The starting design was an 86-residue minibinder that laid two helices against a DUF4276 family protein.

Target: MKRILILVEGQTEETFVREVLAPHLLRLGLALIPRLVVTKYVKEGGSFKGGVPQYALVQGDLRRLLGDTGAACVTSMLDYYGLPKDFPGLTTRPQGSCYARVDHVERAFAEDIGHRGFLPHLVLHEFEALLFTDPGQCSISFSTEEITKLQAIRANVQSPEEINEHPDTAPSKRVLAVSPGYQKTLHGPLAVMSIGLPAIRAACPHFAQWLSKLEALAEK

Starting binder: MNEEILEYLMRRAIRVEKILERIEKLYKKLKKDDGSDDNEKKMKQLKKFIRMLGEELELLEMLMKRLEEDDDDDDDRRRFDRRRRR

Predicted starting complex, target first:
Amino acid sequence: MKRILILVEGQTEETFVREVLAPHLLRLGLALIPRLVVTKYVKEGGSFKGGVPQYALVQGDLRRLLGDTGAACVTSMLDYYGLPKDFPGLTTRPQGSCYARVDHVERAFAEDIGHRGFLPHLVLHEFEALLFTDPGQCSISFSTEEITKLQAIRANVQSPEEINEHPDTAPSKRVLAVSPGYQKTLHGPLAVMSIGLPAIRAACPHFAQWLSKLEALAEK
Amino acid sequence: MNEEILEYLMRRAIRVEKILERIEKLYKKLKKDDGSDDNEKKMKQLKKFIRMLGEELELLEMLMKRLEEDDDDDDDRRRFDRRRRR
Repeated sequence: MKRILILVEGQTEETFVREVLAPHLLRLGLALIPRLVVTKYVKEGGSFKGGVPQYALVQGDLRRLLGDTGAACVTSMLDYYGLPKDFPGLTTRPQGSCYARVDHVERAFAEDIGHRGFLPHLVLHEFEALLFTDPGQCSISFSTEEITKLQAIRANVQSPEEINEHPDTAPSKRVLAVSPGYQKTLHGPLAVMSIGLPAIRAACPHFAQWLSKLEALAEK
Repeated sequence: MNEEILEYLMRRAIRVEKILERIEKLYKKLKKDDGSDDNEKKMKQLKKFIRMLGEELELLEMLMKRLEEDDDDDDDRRRFDRRRRR
């Protein structure tokens, strides 16, 4: 049994790891163990915000996790949307697709951490993008009318990962516009559990590439 | 040492059992209020979750057994009455 440590941004991502990713990887002999970024101890401006306020917190947390020489890998699951302005690679992003931009930032992230045991992953563009994989499976979280509206949004893109970087149309904003009663920490995880990992990896190529790299650790 | 992995498996099994109890209670409540289309869709999804979590619990039990069988520091007769390790 090999251990993988994963730095996650919030409780929603921690729940996704525990309820969806970890059971899947456990079947391969991989124990995926989440660790939250320490955002509750940082009071910038007197209040806690979603997201990571400074890159130094992520860097410090990862370096502490990488001190565990018994772990097979340390990885991350942080939302690309809302990364702090000082995050490696953000100001040098190429023009092009969201995939070209996230790949650039992930490489700069790995270079800055500078450790062979680190595998970067940034979610395109928020956790809520995953809900658009198959809204028809999400009847615990959404009404029939809400599902229809989410399906219409999904039909306009080739992948949920293309929903999108703009503050007004980010995945979470689109979900809230359709379902004002949406609660991220309750409905989000239930929806992705209902959709299931096979559908998510089929629809989300960036996520799928990352998951395949984790699965490959079972072969070593 | 596999102590961290065994603790991970045990914590997950406890969590799965608690979630199953809550889901089964909710399923029974919806069944008593049977009649609405929304309730039927929710019951179908809860039944899927009960099945998935039950399969996970079986996997967790199997993996914990494998870790105990591979404990070569001392199988001493095992686990039974050895008091301590429980």

In the binder's first helix, Glu4, Ile5 and Tyr8 met the target's N-terminus and strands, while Arg12 and Arg15 paired with target Glu19. The second helix ran from the target loop around Ile140, past Met193, to the helix bearing Leu26 and Arg27. All structures and outcomes here were model predictions, and none was tested experimentally. Each mutant was compared with the best design so far, the baseline.

Changing binder Glu4 to Arg was predicted to weaken binding. Glu4, in the first helix, had formed a salt bridge with target Arg3, and the mutant could not be placed reliably. The mutation probably turned an attraction into a repulsion.

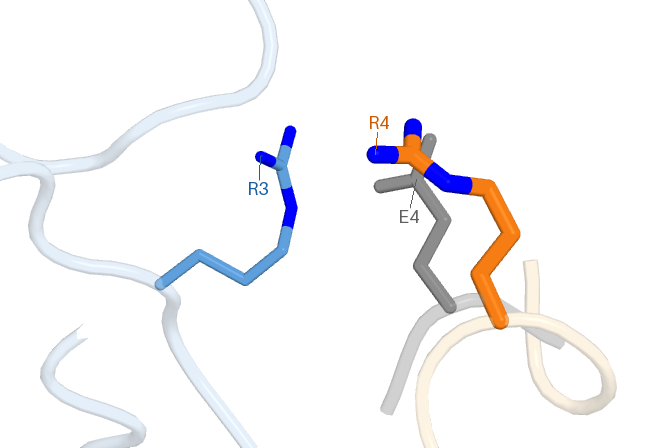
Glu4 to Arg near target Arg3, laid onto the baseline's pose, with the old side chain gray, the new one orange and target residues blue. The close-ups each come from a single predicted structure, whose polar contacts are dashed; the discussion ignores those that don't recur across predictions.

In the Leu46 to Tyr mutant, the binder's modelled hold was weaker. Leu46, in the second helix, had rested against target Ile140, and with tyrosine no dependable pose emerged. A larger ring with a polar tip may have fitted this hydrophobic contact poorly.

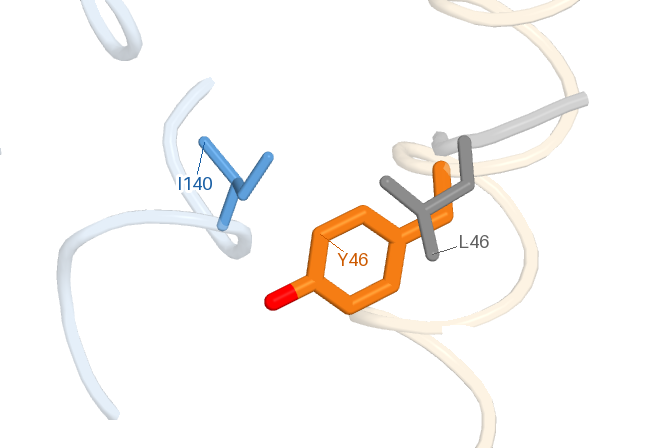
Leu46 to Tyr beside target Ile140.

The mutant combining Glu4 to Lys, Arg15 to Ile, Asp38 to Glu and Lys41 to Arg was classed as reducing predicted affinity. Its placement was uncertain. It removed the side chains that paired with target Arg3 and Glu19 and altered those near target Thr144. A positive charge at position 4 was again a suspect, but no single mutation could be blamed.

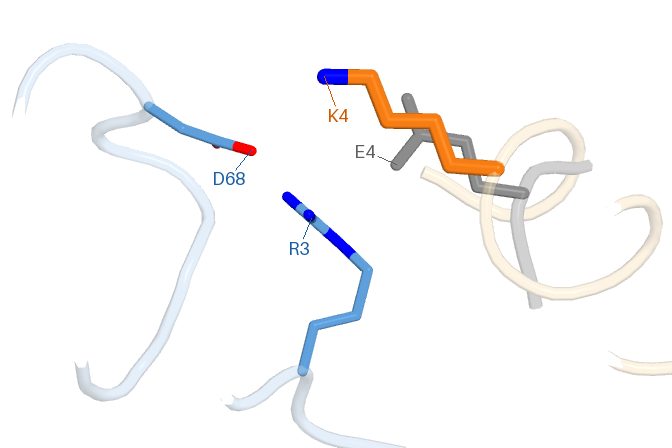
Glu4 to Lys with target Arg3 and Asp68.

The predicted outcome for Arg15 to Tyr was a wash. In place of a salt bridge to target Glu19, the tyrosine hydrogen-bonded to that residue and lay against both it and Arg18. Binder Arg12 also lost its bridge to Glu19, and binder Leu63 left target Met1. The new contacts apparently offset these losses, and the starting design remained the baseline.

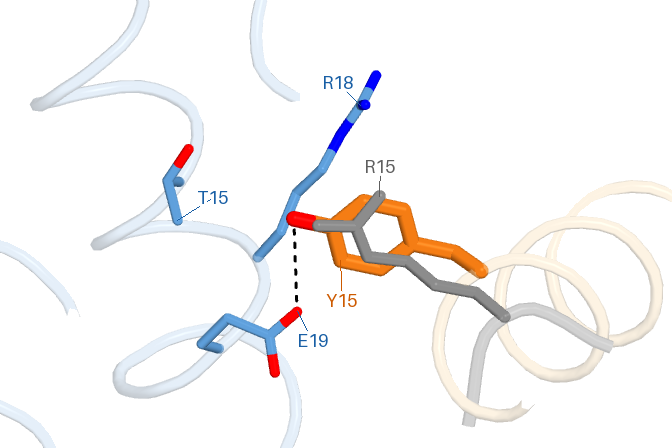
Arg15 to Tyr with target Thr15, Arg18 and Glu19.

Introducing Leu59 to Phe was expected to improve binding. Leucine at this second-helix position had contacted target Arg27, whereas the ring reached Leu26 as well, plausibly covering more nonpolar surface. Elsewhere, binder Arg15 settled against target Arg18, and binder Asp38 engaged target Ser143 and Thr144. Binder Lys48 lost a hydrogen bond to the backbone of target Ser194, and Leu63 moved off target Met1. This mutant became the baseline.

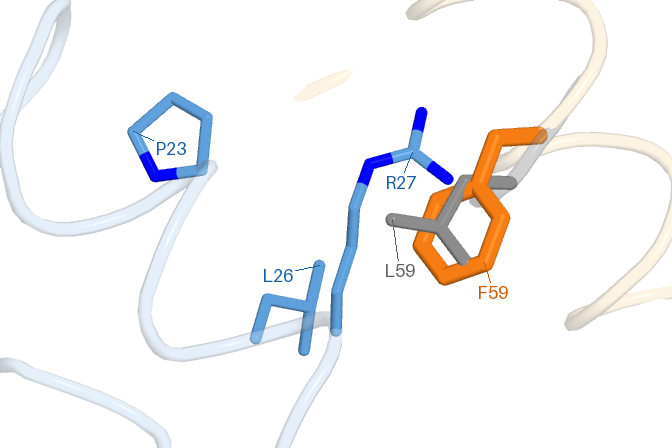
Leu59 to Phe with target Pro23, Leu26 and Arg27.

With Lys48 changed to Gln, the computed hold was about the same. By now the lysine only grazed target Gln137 and Ser194, and glutamine made no lasting contact, so there seemed to be little to lose. The mutation was not kept.

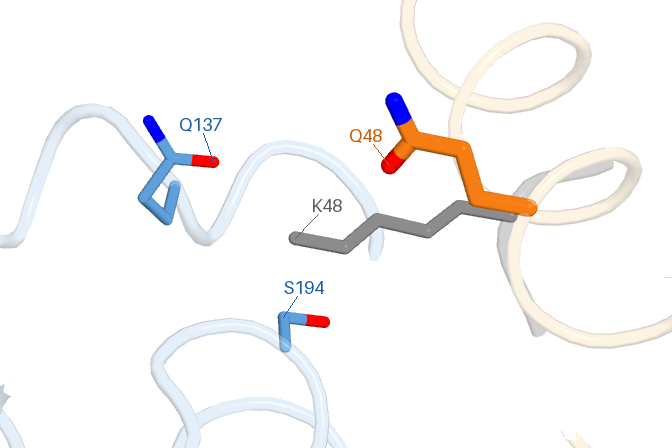
Lys48 to Gln near target Gln137 and Ser194.

Asp37 to Thr was classed as neutral for predicted affinity. Neither side chain at this second-helix position engaged the target consistently, which probably explained why losing the charge mattered so little. Asp37 stayed.

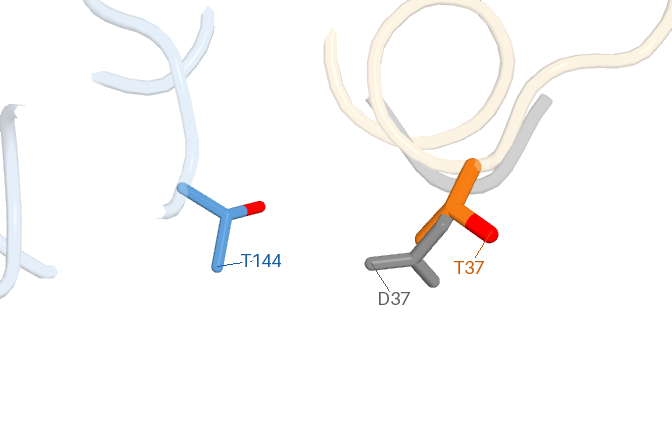
Asp37 to Thr, shown with target Thr144.

For Asp38 to Tyr, the predicted result against the baseline was a loss. The aspartate had nestled against target Ser143 and hydrogen-bonded to both the backbone and side chain of Thr144. Tyrosine kept none of this. A short carboxylate can accept hydrogen bonds where a loop enters a helix, a geometry the bulky ring probably could not match.

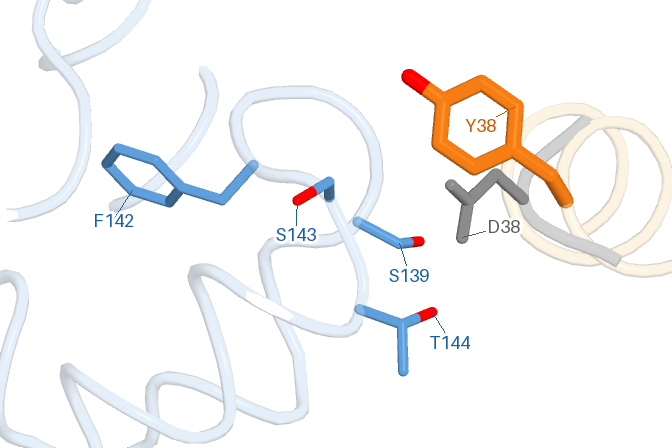
Asp38 to Tyr with target Ser139, Phe142, Ser143 and Thr144.

Replacing Phe59 with Ser was predicted to weaken binding greatly. The ring had covered target Leu26 and Arg27, and without it the binder found no convincing position. Serine, leucine and phenylalanine ranked in that rising order here, suggesting that the site rewarded a large hydrophobic side chain.

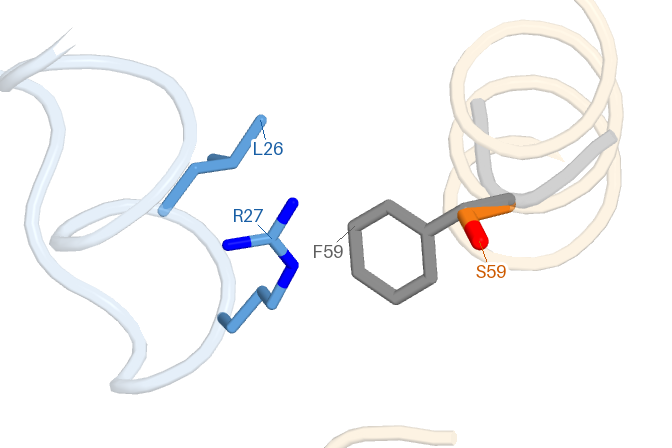
Phe59 to Ser beside target Leu26 and Arg27.

In the mutant carrying Glu3 to Lys, Arg12 to Gln, Lys41 to Ala and Met52 to Lys, the modelled hold was essentially unchanged. Gln12 gave up the salt bridge to target Glu19 and the hydrogen bond to the Arg18 backbone, only brushing Arg18 and Ala22. Ala41 lost the hydrogen bond to target Thr144, but its backbone made one with Ser139. Binder position 3 stayed clear of the target, and position 52 still just skimmed target Met193. The lost bonds may have been dispensable, or the changes may have cancelled out. None was carried forward.

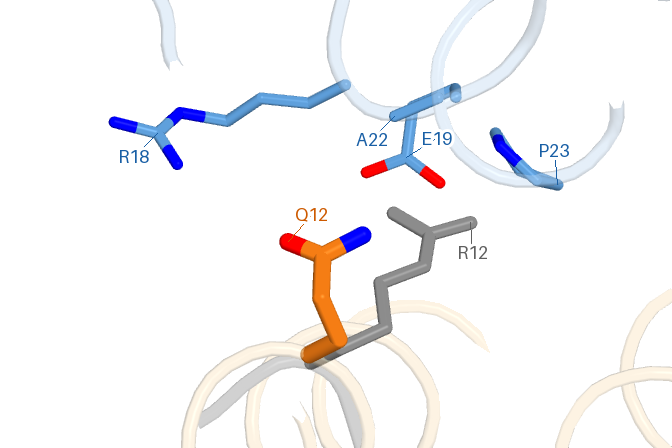
Arg12 to Gln with target Arg18, Glu19, Ala22 and Pro23.

The combination of Ile5 to Val, Arg15 to His, Lys42 to Tyr and Met52 to Ala was classed as sharply reducing predicted affinity. Ile5 had contacted target Met1, and Arg15 had bridged to Glu19 while lying close to the like-charged Arg18. Lys42 and Met52 had made only glancing contacts. Shortening several side chains while adding a ring near target Ile140 could have spoiled the fit, but with no trustworthy pose the cause stayed unresolved.

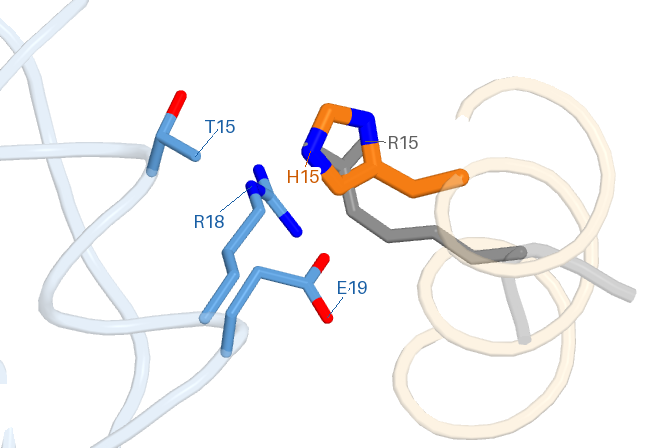
Arg15 to His with target Thr15, Arg18 and Glu19.

Arg12 to Tyr came out as a loss in predicted binding. The arginine had bonded to target Glu19 and the backbone of Arg18, whereas tyrosine lay against Pro23 and Leu26. The earlier Gln12 mutant had shed the same bonds without a net penalty, though alongside other mutations, so the ring's bulk may have been part of the problem.

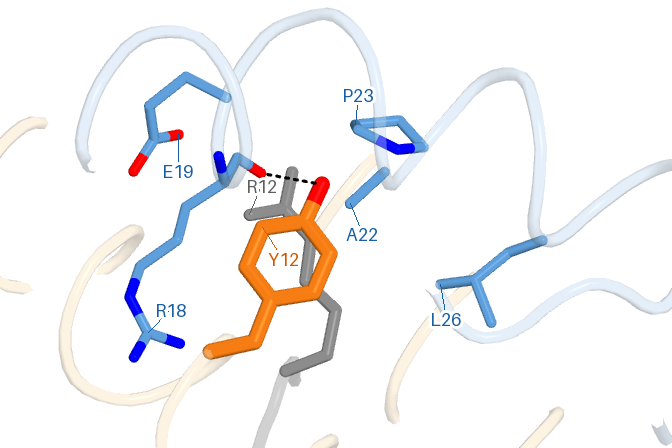
Arg12 to Tyr with target Arg18, Glu19, Ala22, Pro23 and Leu26.

Changing Phe49 to Leu was expected to improve binding greatly. In the middle of the second helix, phenylalanine had touched target Ile140, Leu190, Met193 and Ser194, while leucine kept only Ile140 and Met193. However, binder Lys42 now reached target Ile140, and binder Leu53 reached Met193, so the smaller side chain may have let the helix seat more snugly. In the first helix, Arg12 shifted from target Glu19 toward Pro23, and Arg15 lost its salt bridge. This mutant became the baseline.

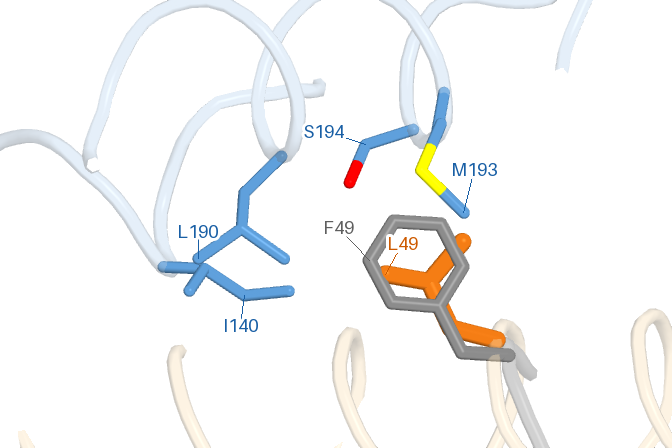
Phe49 to Leu with target Ile140, Leu190, Met193 and Ser194.

With Ile5 to Lys, Leu9 to Val, Asp38 to Tyr and Leu60 to Phe together, the computed hold was far weaker. No clear binding arrangement was found. Ile5 had lain against target Met1 and Leu9 against Leu26, which Leu60 only brushed. Tyr38 had already been unfavorable alone, and adding a charge near target Arg3 or shrinking Leu9 may have compounded the damage.

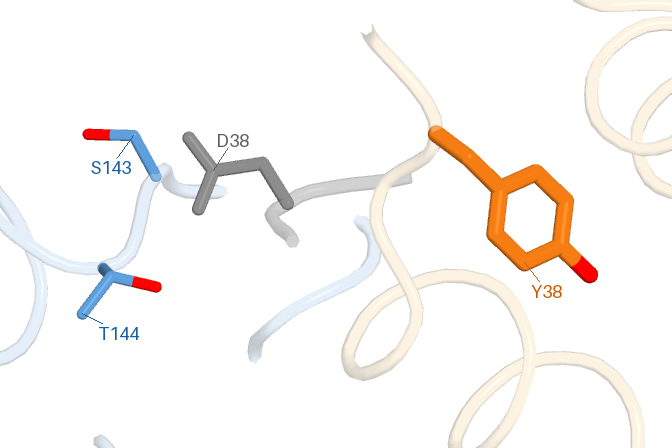
Asp38 to Tyr near target Ser143 and Thr144, laid onto the baseline's pose.

The mutant with Arg11 to Thr, Arg12 to Gln, Arg15 to Val and Arg22 to Lys was classed as enhancing predicted affinity. In the first helix, Gln12 kept the hydrogen bond to the backbone of target Arg18 and added one to its side chain, while leaving Ala22 and Pro23. Val15 stayed against Arg18 without arginine's like charge. Thr11 grazed Arg18, Lys22 made no persistent contact, and binder Ile5 gained contact with target Arg3. Less positive charge around Arg18 was a plausible explanation, though no mutation could be credited individually. All four were kept.

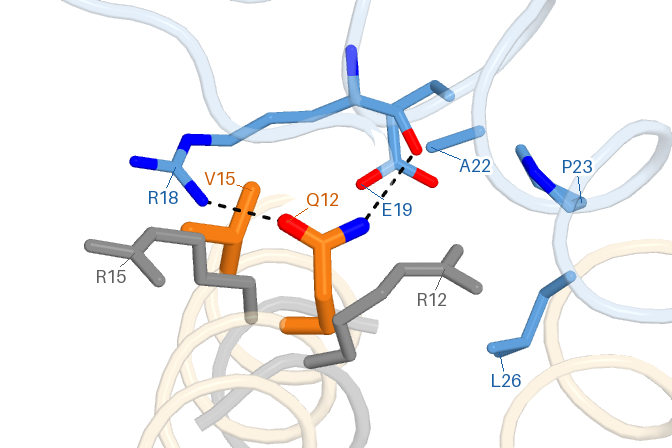
Arg12 to Gln and Arg15 to Val with target Arg18, Glu19, Ala22, Pro23 and Leu26.

This was the best design overall, carrying Thr11, Gln12, Val15, Lys22, Leu49 and Phe59. Its interface was modelled with confidence, and its predicted binding was far better than that of the starting design.

Final binder: MNEEILEYLMTQAIVVEKILEKIEKLYKKLKKDDGSDDNEKKMKQLKKLIRMLGEELEFLEMLMKRLEEDDDDDDDRRRFDRRRRR

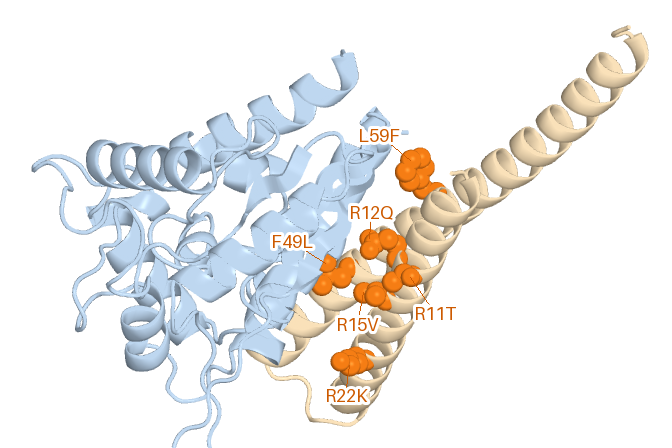
The final complex, with the target pale blue, the binder pale orange and the side chains that differ from the start as orange spheres.

For this target, the predictions favored hydrophobic side chains sized to each site. Binder position 59 did best with a large ring over target Leu26 and Arg27, and poorly with a small polar residue. Around target Ile140 and Met193, leucine outperformed the aromatics tried at binder positions 46 and 49. Binder Ile5, Tyr8 and Leu9 also remained in the interface, against the target's N-terminus, strands and Leu26 respectively, though none was tested alone.

Among polar contacts, the predictions favored an acid at binder position 4, facing target Arg3, and a short hydrogen-bond acceptor at 38, facing Thr144. Near target Arg18, uncharged Gln12 and Val15 did well as part of a group, and salt bridges to Glu19 appeared dispensable. The changes to avoid were a positive charge at binder position 4, tyrosine at 12, 38 or 46, and serine at 59.